# Fitting a nanobody to an archaeal DUF2283 protein

The surface this nanobody covers on its target, an archaeal DUF2283 domain-containing protein, consists of β-strands and adjoining loops, where acidic side chains lie among tyrosines and aliphatic residues.

Target sequence: MKIEYDSDVDAAYIYLDESPQARAEKTIELNENIIVDFDKNGKLIGIEILSASKVLRDKSTLSTKAISA

Starting nanobody: EVQLVESGGGLVRAGGSLRLSCAASLRSGLYRIDAMGWFRQDPGKEREFVAAIRWDDGSTSYPDSVKGRFTISKDNARNAVYLQMNNLKPEDTAVYYCAVILKLRSRDYYKHYWGQGTQVTVSS

Predicted complex (target, then binder):
Amino acid sequence: MKIEYDSDVDAAYIYLDESPQARAEKTIELNENIIVDFDKNGKLIGIEILSASKVLRDKSTLSTKAISA
Amino acid sequence: EVQLVESGGGLVRAGGSLRLSCAASLRSGLYRIDAMGWFRQDPGKEREFVAAIRWDDGSTSYPDSVKGRFTISKDNARNAVYLQMNNLKPEDTAVYYCAVILKLRSRDYYKHYWGQGTQVTVSS
Repeated sequence: MKIEYDSDVDAAYIYLDESPQARAEKTIELNENIIVDFDKNGKLIGIEILSASKVLRDKSTLSTKAISA
Repeated sequence: EVQLVESGGGLVRAGGSLRLSCAASLRSGLYRIDAMGWFRQDPGKEREFVAAIRWDDGSTSYPDSVKGRFTISKDNARNAVYLQMNNLKPEDTAVYYCAVILKLRSRDYYKHYWGQGTQVTVSS
């Protein structure tokens, strides 16, 4: 599991499918801070979290990950 | 984070043509490409807008100085843009910079990035 975090906007993306070919076909807003991506087969491939430092229970998740862009 | 890889510059005689290429290496679940384009800069001068193409609808924009001579196009699958430069003039001599505008997918927030540039020289 890989997490991308941008502190300038306090937004995070959690990659549930890390393959380079993963493409979001359908995106669903669960609420104002949580957006969920599914591929064409209905598999969950990623989650966008807005206001991530406020929404995530354990803020250390945002600081401890190594993310290769 | 994005890396821009430019190619296609060189030396050409006036009236000739060149085709510039730029590919964007974008790996982000947060950002998408909003637009890509080209700027150019002579030494000691400010950067000049040359061409842009929007990623959503493919609409293009050019200043009068290049309109009708330069054409920008894109390849969505490769995250790449191309600049076809025809009927080149000595005043087109400059370093040409690829540019990308990224938009945060969920909000109106933008970042922009530049390539390292490619030299185009048009001789008389």

Numbering runs sequentially along each chain and follows no antibody scheme. The binder's CDR1 loop, through positions 28 to 31, meets target E4, D6, A11, A12, Y13, Y15 and E48. Its CDR3 loop touches target V9 and L50 and forms salt bridges through R105 and K111.

All structures and outcomes here are model predictions, so experiments might show something different. Each mutant is built on the running best, initially the starting nanobody, and compared with it.

## 1. G29R/L30I/L104A/H112G

In CDR1, G29 makes backbone hydrogen bonds to target E4 and Y15, while L30 rests against E4, A11, A12, Y13 and E48. In CDR3, L104 touches target V9 and H112 has no steady partner. Applied to this binder, the four mutations are predicted to be roughly neutral for binding, so none is kept.

The pose shifts. R29 lies against target Y13 and Y15 and hydrogen-bonds to the backbone of D17, S19 and I45, while I30 reaches target D6. Losses may offset these gains, including the bonds from position 29 to target E4 and from S106 to target E48.

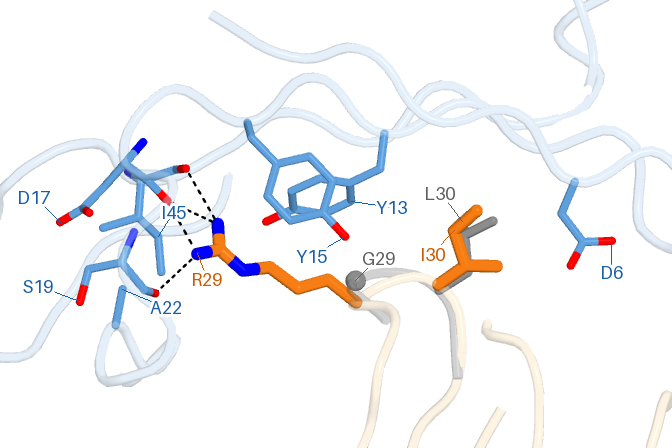
L30I and G29R near target D6, Y13, Y15 and D17, with old side chains gray, new ones orange and target residues blue. The close-ups each come from a single predicted structure, whose polar contacts are dashed; some don't hold up in repeat predictions, and the text doesn't count them.

## 2. G29F/L30K

Phenylalanine replaces the backbone-bonded G29, and lysine replaces the leucine lying on target A11, A12 and Y13. With this pair, predicted binding gets much worse.

No reliable pose emerges, so contacts cannot explain the drop. Burying a charge against the target's alanines could be costly, as could accommodating a rigid ring.

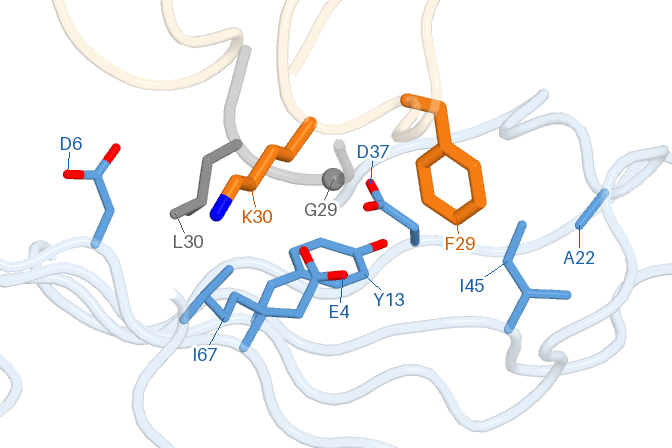
L30K and G29F with target E4, D6, Y13 and I45.

## 3. S28Y/L30W/R105G/K111R

S28 hydrogen-bonds to target E4, and L30 covers the strand around target A12. R105 forms salt bridges with target D37 and E48, as K111 does with target D6 and D8. This mutant's computed binding is far weaker than that of the running best.

The binder cannot be placed with confidence. Glycine cannot replace arginine's salt bridges, and two large rings may crowd CDR1, but their effects are not separated.

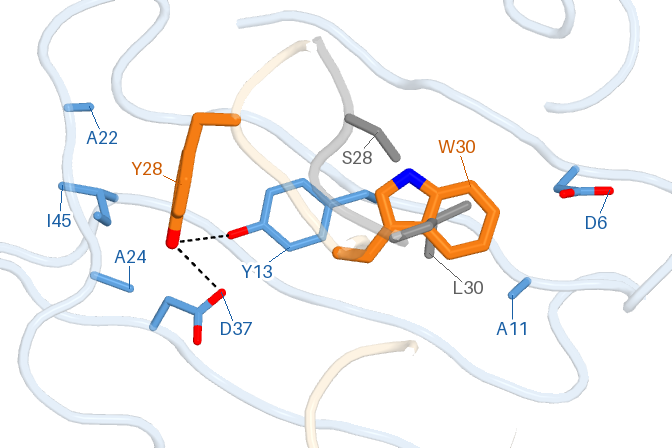
L30W and S28Y with target D6, A11 and Y13.

## 4. G29R/L30I/L104A/S106N

The mutations at G29, L30 and L104 from mutant 1 return, now with one at S106, which hydrogen-bonds to target E48 and touches L50. This combination is predicted to be highly beneficial, and it becomes the running best.

R29 keeps both backbone bonds to target E4 and Y15, lies along Y13 and Y15, and bonds to the backbone of D17, S19 and I45. Arginine suits such a site because its long stem can rest on rings while its tip donates hydrogen bonds to carbonyls. I30 fits against target E4, Y5, D6, A11, A12 and Y13. N106 retains serine's partners and adds target I35, while A104 only grazes target V9.

Mutant 1 differs only at positions 106 and 112, so the advantage over it comes from gaining asparagine, keeping histidine, or both.

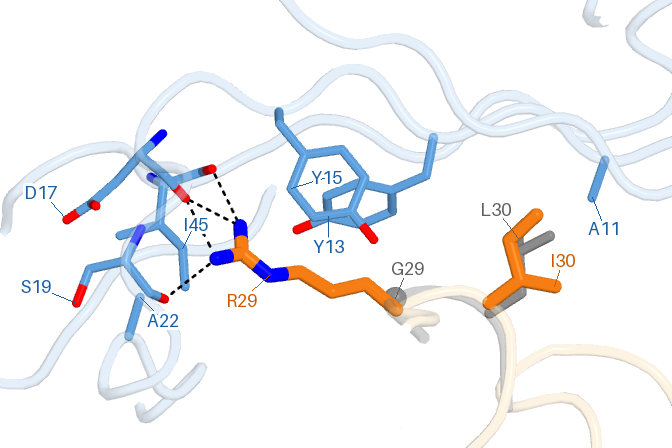
L30I and G29R with target A11, Y13, Y15, D17, S19 and I45.

## 5. R29Y/R107I

R29 reaches the target backbone at D17, S19 and I45, and R107 in CDR3 leans on target V9. When both are replaced, modelled binding gets much worse.

Y29 still meets the target's Y13 and Y15, but bonds to the backbone of A22 and R23 instead and loses the bond to E4. I107 touches target V9 and L50. A lone hydroxyl probably substitutes poorly for arginine's network, and removing two positive charges may weaken attraction to this acidic surface.

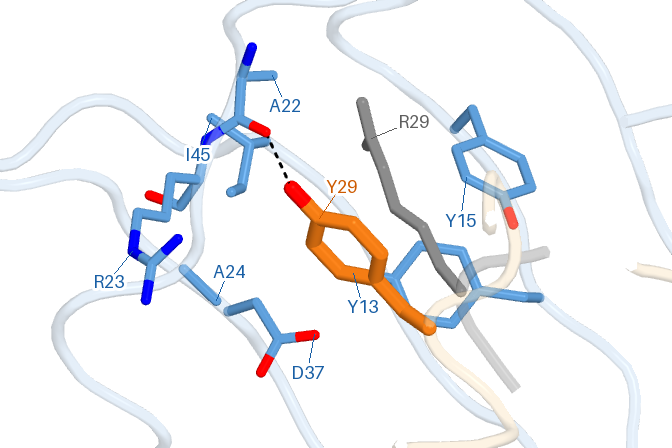
R29Y with target Y13, Y15, A22 and R23.

## 6. S28A/I30V/R105K/R107K

These conservative mutations alter S28, bonded to target E4; I30, seated across two target strands; R105, paired with target D37 and E48; and R107, beside target V9. Expected binding is far weaker than that of the running best.

There is no dependable pose to inspect. Every side chain gets smaller, so several contacts may fall out of reach together.

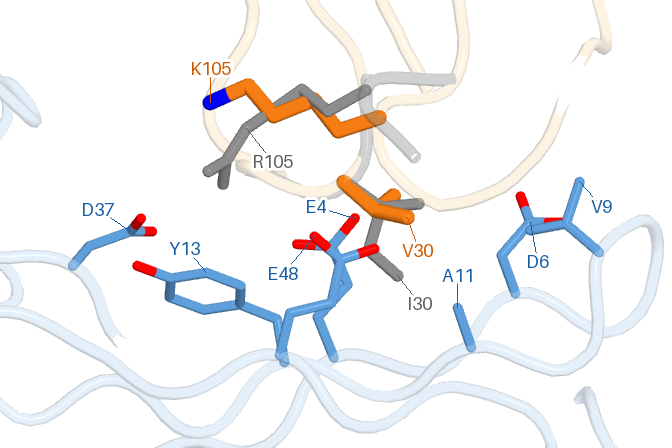
I30V and R105K, laid onto the earlier design's pose, with target A11, Y13, D37 and E48.

## 7. R29K/Y31F

R29 bonds to the target backbone, while Y31 both touches and hydrogen-bonds to target D6. Applied to the running best, the pair is predicted to be detrimental to binding.

K29 stays against the target tyrosines but trades the bonds to D17, S19 and I45 for one to A22, and loses the backbone bond to Y15. F31 touches target D6 and V9 without a hydrogen bond. Charge and ring are both preserved, which suggests that the hydrogen-bonding groups matter.

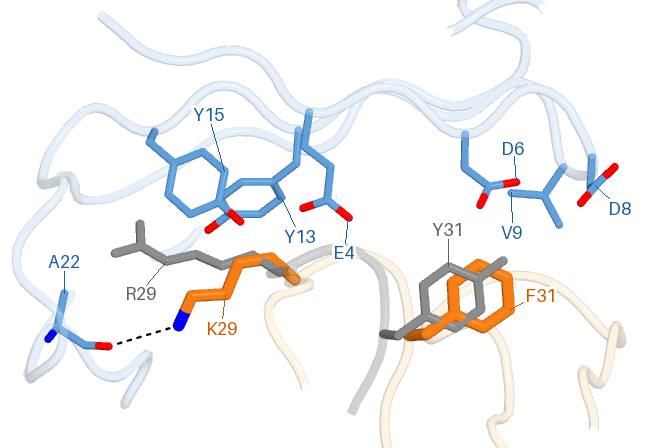
R29K and Y31F with target D6, V9, Y13, Y15 and A22.

## 8. I30V/N106A

I30 spans target residues E4 to D6 and A11 to Y13, and N106 contacts target I35, E48 and L50. With both trimmed, predicted binding falls sharply.

V30 retains only target D6, and A106 only target L50. R29 also loses its backbone bond to target E4. The smaller side chains probably leave both sites underfilled.

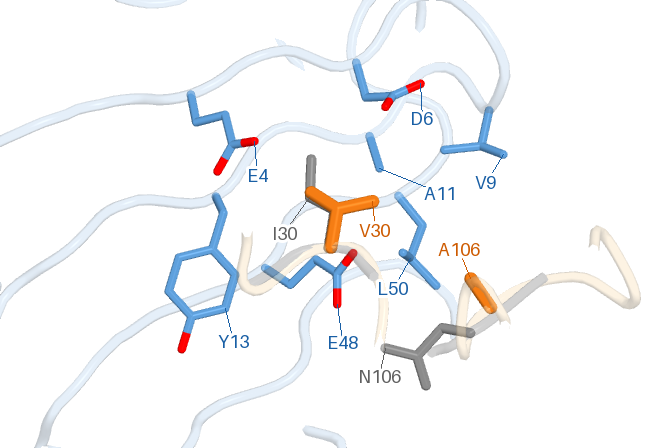
I30V and N106A with target D6, A11, Y13, E48 and L50.

## 9. R27K/I30L/Y31L/Y109L

Binder R27 sits near the like-charged target K2, and I30 lies across the strands. Y31 bonds to target D6, while Y109 rests on target D8 and V9. This mutant's modelled binding is much weaker than that of the running best.

L30 keeps all of isoleucine's partners, and K27 brushes target Y15. However, L31 has no steady contact and L109 loses target D8, making the missing tyrosines the likelier cause.

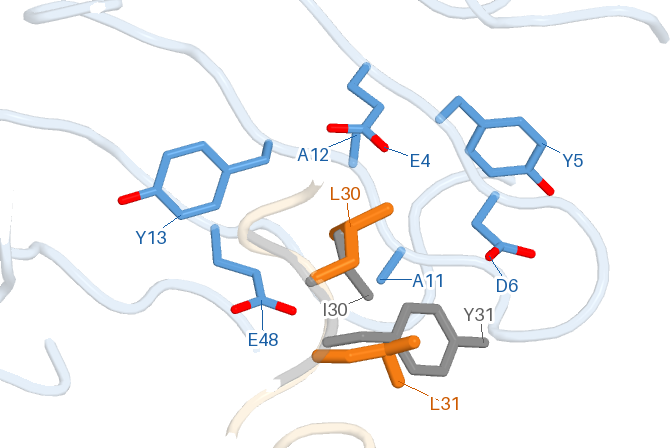
I30L and Y31L with target E4, D6, A11, Y13 and E48.

## 10. R105N/N106L

R105 pairs with target D37 and E48, and its neighbour N106 also bonds to that glutamate. These mutations are predicted to be strongly detrimental.

N105 hydrogen-bonds to target E48 but cannot form salt bridges, and L106 touches target E29, I35 and L50. CDR1 loosens too, losing R29's bond to target E4. The added packing apparently cannot make up for the lost polar interactions.

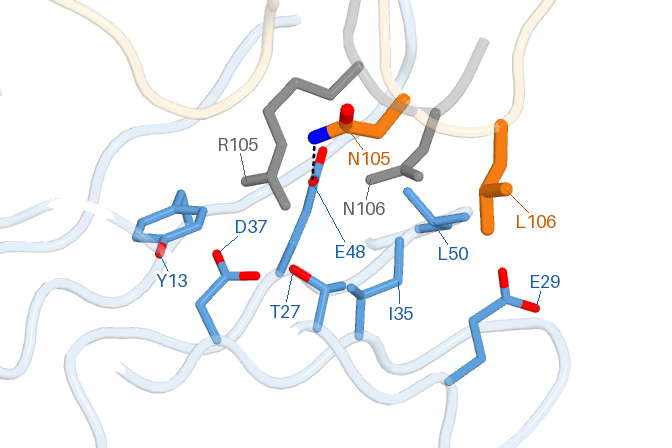
N106L and R105N with target E29, I35, D37, E48 and L50.

## 11. S28R/I30V/N106H/Y109R

In CDR1, S28 and I30 both meet target E4. In CDR3, N106 lies on target I35 and L50, and Y109 on target D8 and V9. When all four change, computed binding gets far worse.

The pose is too uncertain to single out a cause, although valine at 30 is shared with mutants 6 and 8, which also fare badly.

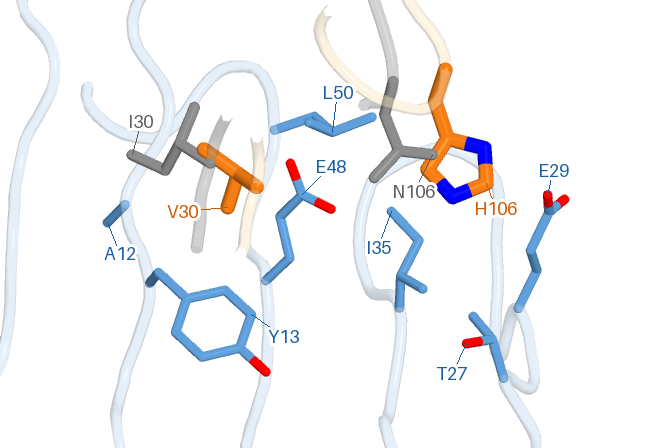
I30V and N106H with target A12, Y13, I35 and L50.

## 12. I30R/Y31D

Charged residues replace I30, which covers target A11 and A12, and Y31, which bonds to target D6. Predicted binding is far below that of the running best.

No convincing pose is found. Arginine is plausibly too long and polar for isoleucine's site, and aspartate may repel target D6.

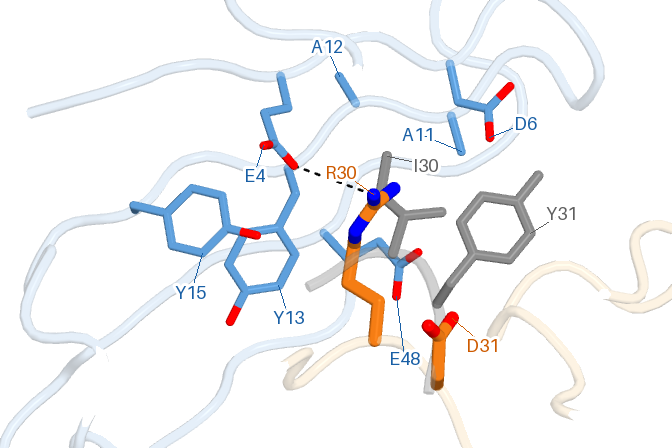
I30R and Y31D with target E4, D6, A11 and A12.

## 13. S28N/I30Y/N106V/Y109P

S28 and N106 hydrogen-bond to target E4 and E48 respectively, I30 covers the strands, and Y109 touches target D8 and V9. Together, the mutations are expected to harm binding greatly.

The binder's placement is unresolved. Tyrosine may overfill the site at 30 and proline may distort CDR3, but both ideas are conjecture.

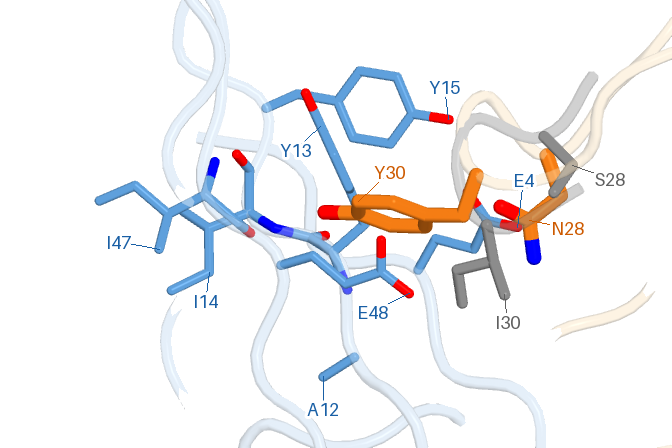
I30Y and S28N, laid onto the earlier design's pose, with target E4, A12, Y13 and Y15.

## 14. R27K/R29Y

Two CDR1 arginines change: R27, near target K2, and R29, bonded to the target backbone. Here, predicted binding gets much worse.

K27 makes a backbone bond to target Y15, and Y29 reaches the backbone of target A22 in place of D17, S19 and I45. Binder positions 28, 29 and 30 all lose interactions with target E4. As in mutant 5, losing R29's network is a likely contributor.

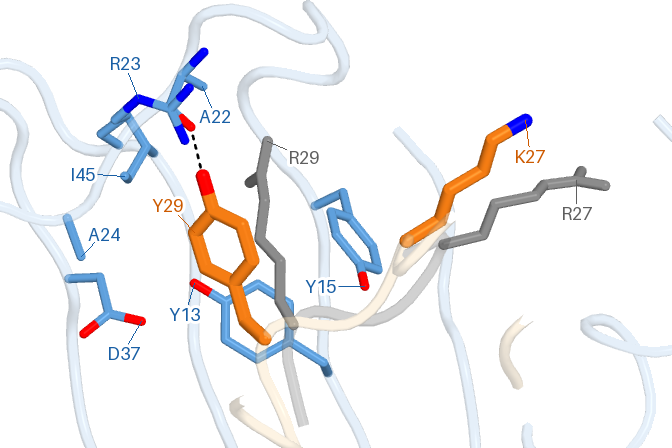
R29Y and R27K with target Y13, Y15, A22 and I45.

## 15. S28V/R29Y/R105E/N106S

S28 and R29 both bond to target E4, while R105 and N106 both engage target E48. The mutant's computed binding is far weaker than that of the running best.

No trustworthy pose is available. Glutamate at 105 would face the acidic target D37 and E48, so repulsion may compound the changes in CDR1.

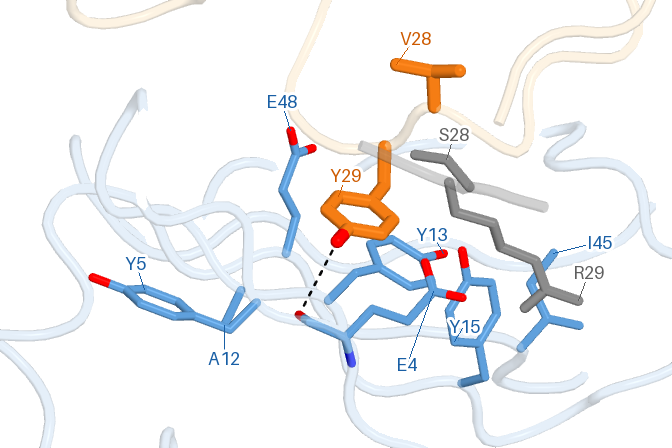
R29Y and S28V with target E4, Y13, Y15 and I45.

## 16. R27M/N106H

R27 holds a positive charge near target K2, and N106 touches target I35 and L50 while bonding to E48. Applied to this binder, the pair is predicted to be beneficial, and it becomes the running best.

M27 lightly touches target E4 and Y15. H106 stays against target I35 and L50 without the bond to E48, so that bond appears dispensable here. Relief of charge repulsion, a good fit of the histidine ring, or both could explain the gain.

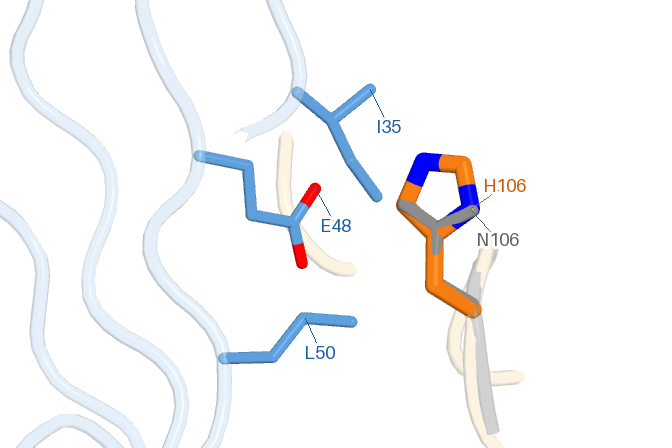
N106H with target I35, E48 and L50.

## What this target wants from a binder

The best design overall carries R27M/G29R/L30I/L104A/S106H, accumulated from mutants 4 and 16, and is predicted to bind far better than the starting nanobody.

Final sequence: EVQLVESGGGLVRAGGSLRLSCAASLMSRIYRIDAMGWFRQDPGKEREFVAAIRWDDGSTSYPDSVKGRFTISKDNARNAVYLQMNNLKPEDTAVYYCAVILKARHRDYYKHYWGQGTQVTVSS

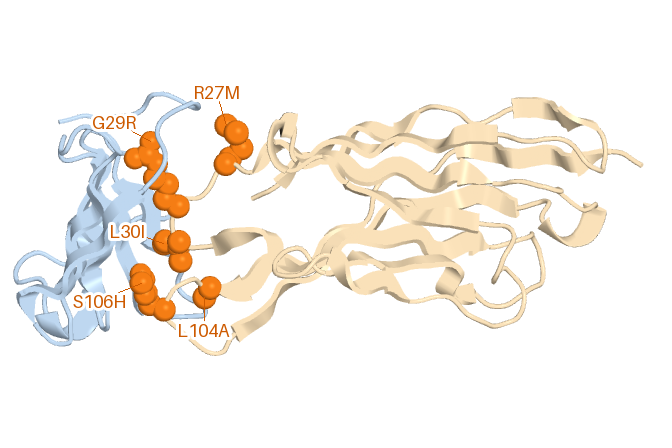
The final complex, with the target pale blue, the binder pale orange and side chains that differ from the start as orange spheres.

In CDR1, the predictions favor arginine at 29, lying along target Y13 and Y15 and bonding to the backbone beyond. They favor a medium-sized hydrophobic residue at 30, isoleucine in the best design, though leucine makes similar contacts. On either side, S28 and Y31 supply hydrogen bonds to target E4 and D6. An uncharged residue at 27 may help near target K2.

In CDR3, they favor positive charges facing the acids: R105 at target D37 and E48, and K111 at target D6 and D8. Histidine or asparagine at 106 covers target I35 and L50, and Y109 covers target D8 and V9. In the final, confidently modelled interface, R107 also rests on target V9 and L50 and hydrogen-bonds to S51.

The predictions disfavor mutants with aromatic residues or lysine at 29, with valine, charged or aromatic residues at 30, or without R105, Y31 or Y109. Because every mutant combines mutations, these preferences are inferred from patterns, and none is established for a single residue alone.